# A minibinder against a Symbiobacterium YceI-like protein

The target is the lipid/polyisoprenoid-binding YceI-like domain-containing protein from Symbiobacterium.

Target sequence: MSLALVALLAAGCARGAAQPPVEPQPAAETGTAPAAAEDSTSAGVDGTAYYVDTAQSQASYAVDETFLGQRLDVTAVGRTSALSGAIVLQDGVIQPSTVEVDLTTLRSDQSRRDNQVQRVLDTRNHPKAVFRIQGAEGDPVLTEGQEVPIRLTGTMTIKGVDRPLTFEGTAKLTGGVLTLTAQTTFAMTDFGVDPPNIANFVAVEDEVTVSVTFVGQAQS

Starting minibinder: MKKLEDMTKEEATQAYMDALFEYADKHNDTKGLIDYFYGFLDYQENNPDATTSDYIRYIEAVRRLL

Predicted complex (target, then binder):
Amino acid sequence: MSLALVALLAAGCARGAAQPPVEPQPAAETGTAPAAAEDSTSAGVDGTAYYVDTAQSQASYAVDETFLGQRLDVTAVGRTSALSGAIVLQDGVIQPSTVEVDLTTLRSDQSRRDNQVQRVLDTRNHPKAVFRIQGAEGDPVLTEGQEVPIRLTGTMTIKGVDRPLTFEGTAKLTGGVLTLTAQTTFAMTDFGVDPPNIANFVAVEDEVTVSVTFVGQAQS
Amino acid sequence: MKKLEDMTKEEATQAYMDALFEYADKHNDTKGLIDYFYGFLDYQENNPDATTSDYIRYIEAVRRLL
Repeated sequence: MSLALVALLAAGCARGAAQPPVEPQPAAETGTAPAAAEDSTSAGVDGTAYYVDTAQSQASYAVDETFLGQRLDVTAVGRTSALSGAIVLQDGVIQPSTVEVDLTTLRSDQSRRDNQVQRVLDTRNHPKAVFRIQGAEGDPVLTEGQEVPIRLTGTMTIKGVDRPLTFEGTAKLTGGVLTLTAQTTFAMTDFGVDPPNIANFVAVEDEVTVSVTFVGQAQS
Repeated sequence: MKKLEDMTKEEATQAYMDALFEYADKHNDTKGLIDYFYGFLDYQENNPDATTSDYIRYIEAVRRLL
């Protein structure tokens, strides 16, 4: 009885926290001037800032839910396009940058799961996931038109907790557009979020996979 | 089998979850199972002081729909 009640408090939605973007000047807020956006991405650095295009960008989480009485494995997926910020390149090399995601906009195929996601992430007090990019391992050079493997390193803040994360994927720079597709996997308990477990009924995995498609436009 | 009205919170929760799994199996309704599961989580979160009688009332209302 007590175990079921405790497990239910921790249910399902905790894994929705894993959206990675770095806090930029919010593209979702009108009135973000190019100069204000540069303040969020390193004013005074010689480089080109590629600002989020929310129409082409997406962040998502994926977590496995096992319904034990059905022997059913379901992958829960939540998505949002409400990214903001920029990735800065200097001579084709990724520089310190900030991208963020408005977690209040995460949506899955189940509105009640989404309610739980908002609750366990405490989005009322911590509405954003913030990824502070330090750079890419080995400083690969993004050559025009070529898809380049990257391991993007930085610090993720979710629910007020900072953790180092590495996103692995590819990036491509073409005609002033930066496209980056990457993912990472982590334990949501690293951010103080417990996966739900109703003994003998549901097991939600602690491991969450976060995927991002970042499409950024160079400021002209 | 104990009647719902004579159960503890834990016993009522067990019976409810068993009914949800039976429903989902009979109707091949994964989406409904997930929805009812999160609905119960929402109920518990919104009613932290719920008594056993409150649980039973909630569970009976949902089981009528199954």

All structures and binding outcomes described here are computed predictions, not experimental measurements.

## The Phe201 patch and the Phe67 surface

Round 1 makes E10M and M17Y in the binder's first helix, a pair predicted to be neutral. Position 10 has no lasting contact as either residue. Met17 rests against target Phe201, and Tyr17 also reaches target Ile198, but the added hydrophobic contact brings no evident gain. The starting design remains the current lead.

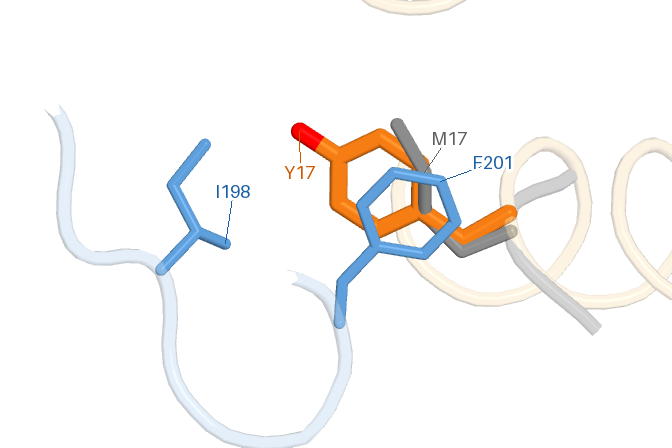
M17Y beside target Ile198 and Phe201, with the old side chain gray, the new one orange and target residues blue. Dashes in these pictures mark polar contacts in a single prediction; some don't hold up in repeat predictions, and the text doesn't count them.

Round 2 brings I34E and Y38W to the second helix, giving a poorer predicted binder. Binder Ile34 lies against target Phe67, Val74 and Gln110, while Tyr38 hydrogen-bonds to target Glu65 and meets Arg112, Arg113 and Gln116. The variant cannot be placed reliably and is dropped. A charge facing nonpolar groups and loss of the tyrosine hydroxyl are both plausible causes.

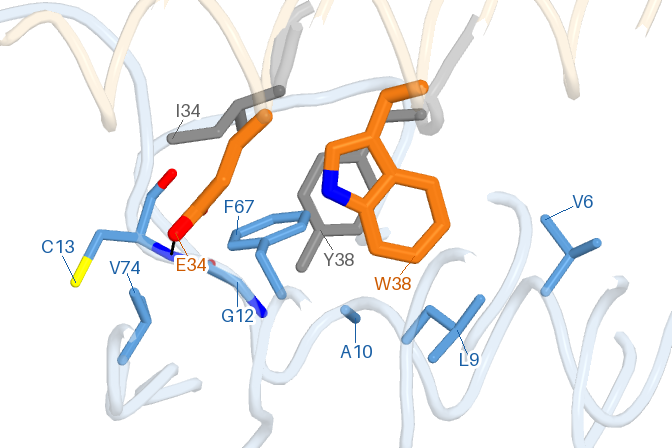
I34E and Y38W, with target residues including Phe67 and Val74.

In round 3, the second-helix substitutions F40L and D42E are expected to enhance affinity. Phe40 has no steady partner, whereas Leu40 reaches target Ile198. Asp42 hydrogen-bonds to target Gln116 and pairs with Arg119; the longer Glu42 only grazes Arg112, Asn115 and Arg119. The binder shifts, bringing its Thr13 onto target Phe201 as its Phe21 moves off. Better hydrophobic fit may outweigh the lost polar bonds, though neither substitution is tested alone. This becomes the current lead.

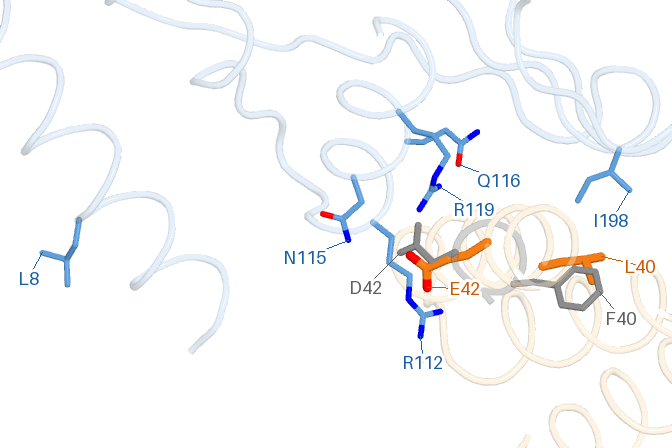
F40L and D42E, with target residues including Arg112, Gln116, Arg119 and Ile198.

With T13I and L40A, one in each helix, the modelled interaction gets weaker in round 4. The current lead, which is retained, sets Thr13 against target Phe201 and Leu40 against Ile198. Alanine may be too short to fill leucine's place, but the variant's position is uncertain, and Ile13 could also be responsible.

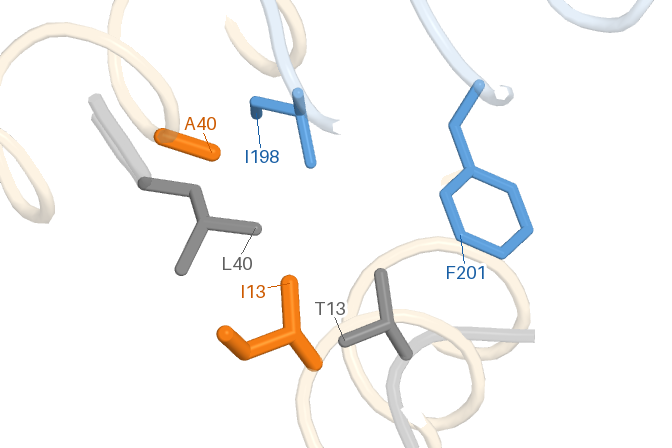
T13I and L40A overlaid on the earlier pose, beside target Ile198 and Phe201.

Round 5 combines F21W in the first helix with D35K in the second and is predicted to be deleterious. Binder Phe21 contacts target Phe67, and Asp35 forms a salt bridge with target Arg112. Lysine would bring like charges together, and tryptophan might crowd the aromatic contact, although no dependable complex emerges to confirm either idea. Neither is kept.

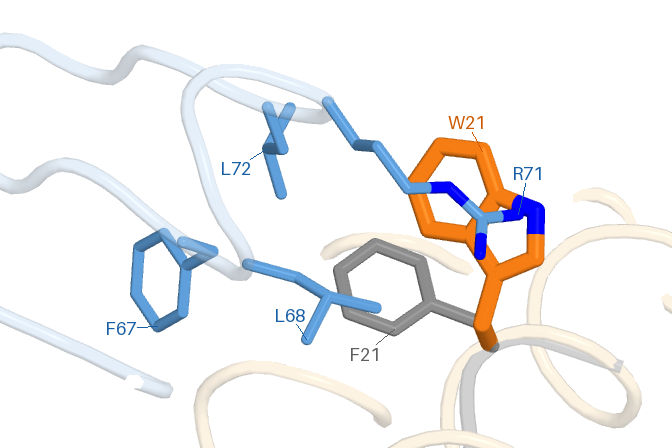
F21W overlaid on the earlier pose, with target Phe67, Leu68, Arg71 and Leu72.

F37I and Y38M, neighbours in the second helix, make the round 6 variant less likely to bind, by the model. Phe37 ordinarily meets target Phe67 and Val202, and methionine cannot reproduce the hydrogen bond from Tyr38 to target Glu65. The binding geometry is unresolved, so either lost ring could matter. The current lead keeps both.

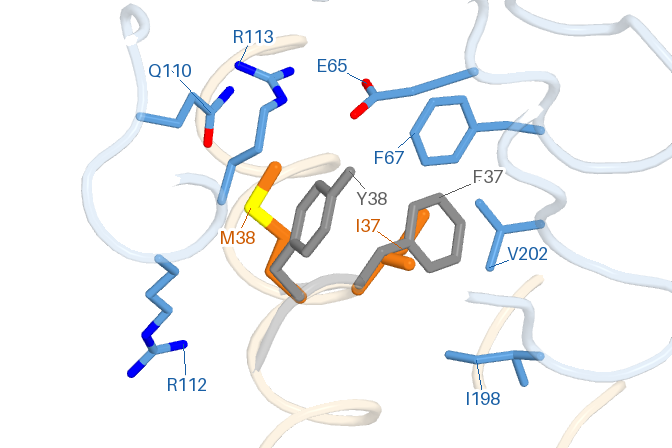
F37I and Y38M overlaid on the earlier pose, with target residues including Glu65, Phe67 and Val202.

## Around Pro196 and its polar neighbours

Round 7 introduces Q14M in the first helix and L41S in the second, and yields a far poorer predicted binder. In the current lead, Gln14 touches target Phe201 and Leu41 covers Pro196 and Ile198. A small, polar serine would probably leave that nonpolar surface poorly covered. The variant finds no convincing placement and is discarded.

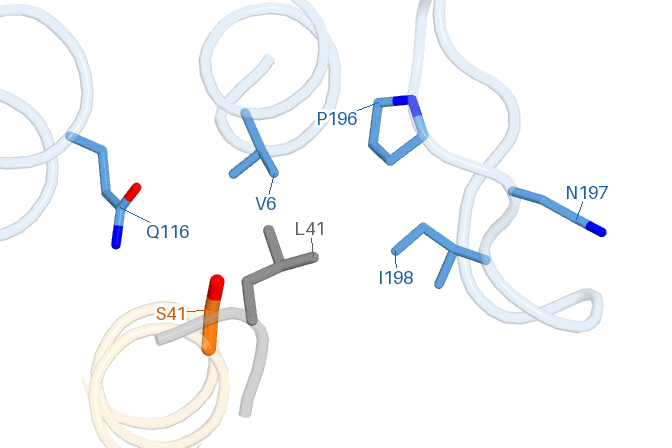
L41S, with target residues including Gln116, Pro196 and Ile198.

In round 8, L41D and E42P are expected to reduce affinity sharply. Aspartate puts a charge where Leu41 meets the hydrophobic patch, and proline, replacing the lightly engaged Glu42, tends to break a helix. These are chemical inferences, since the model offers no trustworthy arrangement. The current lead stands.

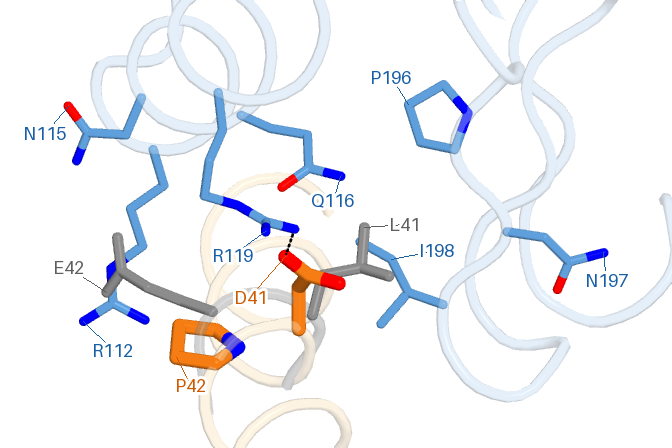
L41D and E42P, with target residues including Arg112, Arg119, Pro196 and Ile198.

Round 9 pairs Q14M with E42A, and the modelled interaction gets weaker. The substitutions alter a partner of target Phe201 and remove an acid near target Arg112 and Arg119. This variant also lacks a reliable placement and is set aside. Its loss is smaller than in round 7, which shares Q14M, suggesting that L41S is more costly than E42A.

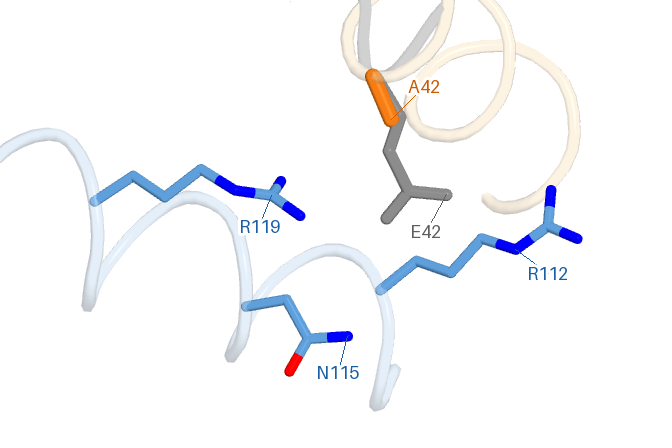
E42A beside target Arg112, Asn115 and Arg119.

## Leu68, Phe201 and the arginine-rich helix

Round 10 tests M17G alone, which is predicted to be beneficial. Met17 leans on target Ile198 and Phe201, while glycine merely brushes Leu68 and Phe201. The binder resettles: its Tyr16 meets target Phe201, its Asp18 pairs with Arg71 and its Phe21 reaches Leu72, although binder Gln14 and Lys31 lose contacts. Glycine usually destabilizes a helix, but removing the side chain here seems to permit a better overall fit. The variant becomes the current lead.

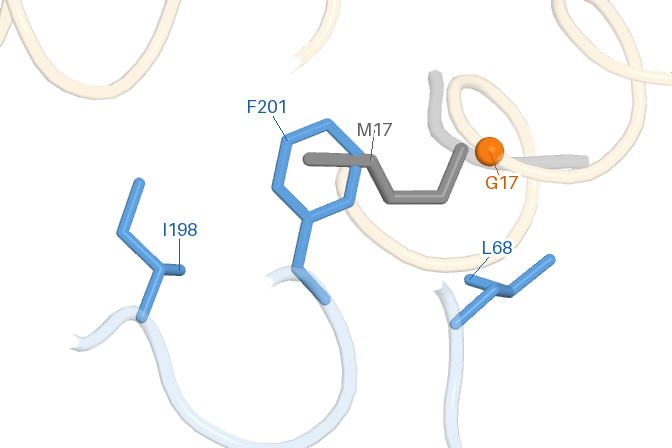
M17G beside target Leu68, Ile198 and Phe201.

G17S and E42D give a poorer predicted binder in round 11. Ser17 contacts target Phe201, and Asp42 hydrogen-bonds to target Gln116 in place of the salt bridge that Glu42 now makes with Arg112. The binder moves, and its Asp18 separates from target Arg71. The lost ion pairs may explain the result, and neither substitution is carried forward.

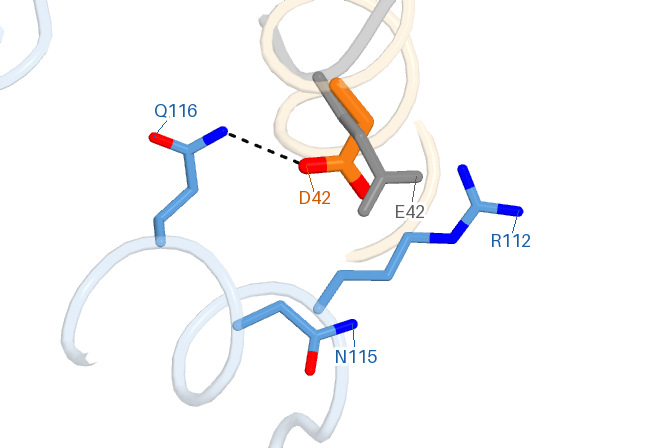
E42D beside target Arg112, Asn115 and Gln116.

Round 12 places E45Y late in the second helix and is expected to reduce affinity. Glu45 hydrogen-bonds to target Gln116 and forms a salt bridge with Arg119. Tyrosine still lies along Arg119 but makes neither polar bond, and contacts gained elsewhere as the binder shifts apparently do not compensate. The current lead is unchanged.

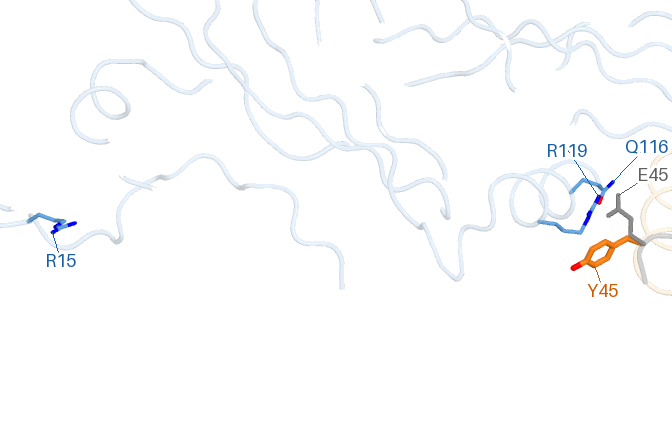
E45Y, with target residues including Gln116 and Arg119.

With G17A in round 13, the modelled interaction gets weaker. The added methyl group meets target Leu68 and Phe201, but binder Phe37 loses Leu68, Tyr38 loses Phe67, and Ile34 trades target Leu72 for Val74. Even this little bulk appears to disturb the fit of the other helix, so Gly17 stays.

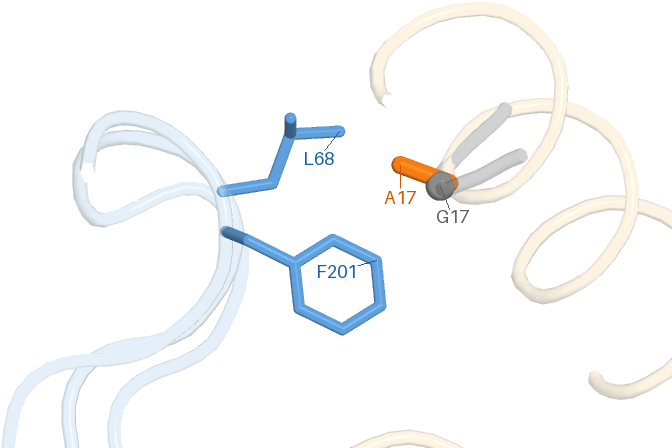
G17A beside target Leu68 and Phe201.

Round 14 makes L20M in the first helix and N46D in the second, a combination predicted to be deleterious. Asp46 turns a hydrogen bond with target Arg119 into a salt bridge, but Met20 gives up leucine's contact with target Phe201. In the shifted complex, binder Leu40 also leaves target Ile198. Lost hydrophobic contact plausibly outweighs the new charge pairing, and the variant is dropped.

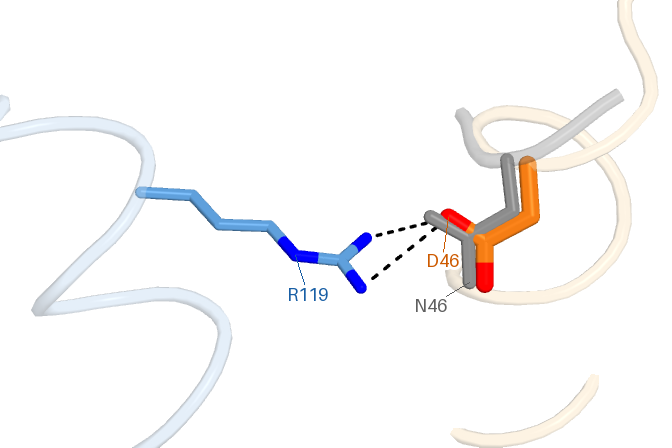
N46D beside target Arg119.

## The hydrophobic centre and its polar edges

In round 15, F37S and L41I produce a better predicted binder. Ser37 retains contact with target Phe67 and Phe201 but not Leu68. Ile41 keeps target Pro196 and Ile198 and adds Gln116 and Val202. Binder Leu33 now meets target Phe67 and Leu68, and binder Thr30 replaces Phe21 and Ile34 against target Leu72. Removing the ring may let its neighbours settle while isoleucine preserves nonpolar cover, but the effects cannot be separated. Both enter the current lead.

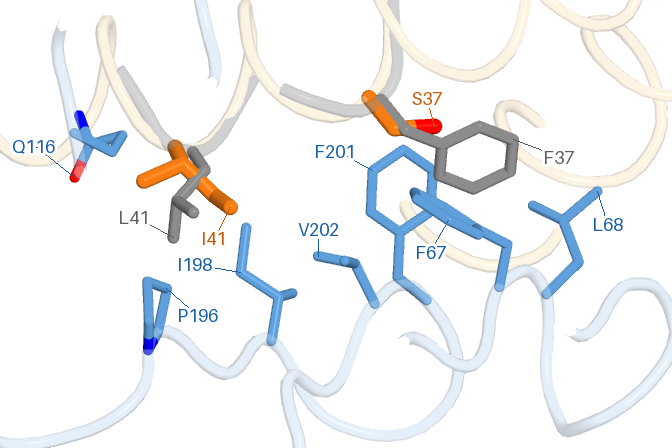
F37S and L41I, with target residues including Phe67, Pro196, Ile198, Phe201 and Val202.

Round 16 makes K31R and E45S, at opposite ends of the second helix, and the result is more likely to bind, by the model. Arg31 keeps lysine's backbone-mediated hydrogen bonds with target Asp109 and Gln110, though it no longer nestles against Gln110. Ser45 stays against target Arg119, exchanging the salt bridge for a hydrogen bond to Gln116. Binder Phe21 gains target Phe67, Gly69 and Gln70, while binder Asp18 loses Arg71 and Leu33 loses Leu68. These mixed changes do not clearly explain the gain. Both substitutions are kept.

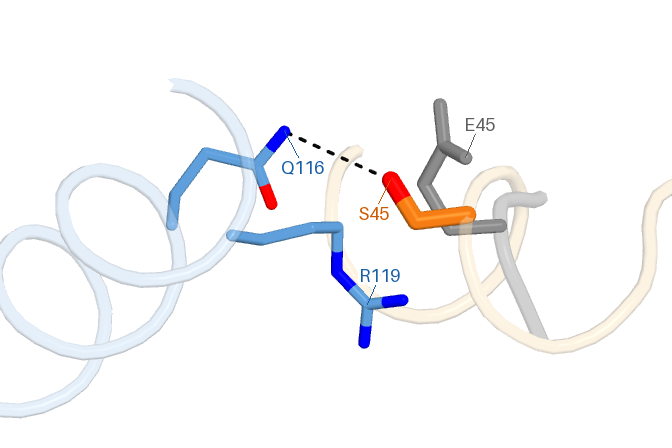
E45S beside target Gln116 and Arg119.

## The interface as a whole

The best design is the round 16 variant, which carries M17G, K31R, F37S, F40L, L41I, D42E and E45S. It is a far better predicted binder than the starting design, and its interface is modelled with confidence.

Final sequence: MKKLEDMTKEEATQAYGDALFEYADKHNDTRGLIDYSYGLIEYQSNNPDATTSDYIRYIEAVRRLL

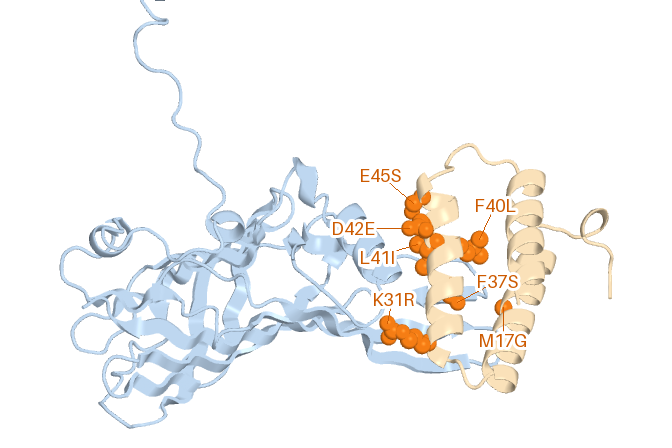
The whole final complex, with the target pale blue, the binder pale orange and side chains that differ from the start as orange spheres.

The predictions favor a binder that covers the target's hydrophobic residues without crowding them. Binder Thr13, Tyr16 and Leu20 gather around target Phe201, the aromatic Phe21 spans target Phe67 to Leu72, and binder Leu33 and Ile34 add cover on Phe67. Branched aliphatic side chains at binder positions 40 and 41 suit the surface around target Ile198. Glycine is preferred to methionine or alanine at position 17, and a small serine works at 37 alongside Ile41.

On the polar side, the favored design holds Tyr38 against target Glu65 and offers the acids Asp35 and Glu42 to target Arg112. Binder Arg31, Ser45 and Asn46 supply hydrogen bonds at the edges.

Substitutions tested alone argue against alanine in place of Gly17 and against tyrosine at 45. With less certainty, paired substitutions warn against polar or charged residues at 34 and 41, a positive charge at 35, replacing Tyr38, shortening Leu40 and putting proline within the second helix.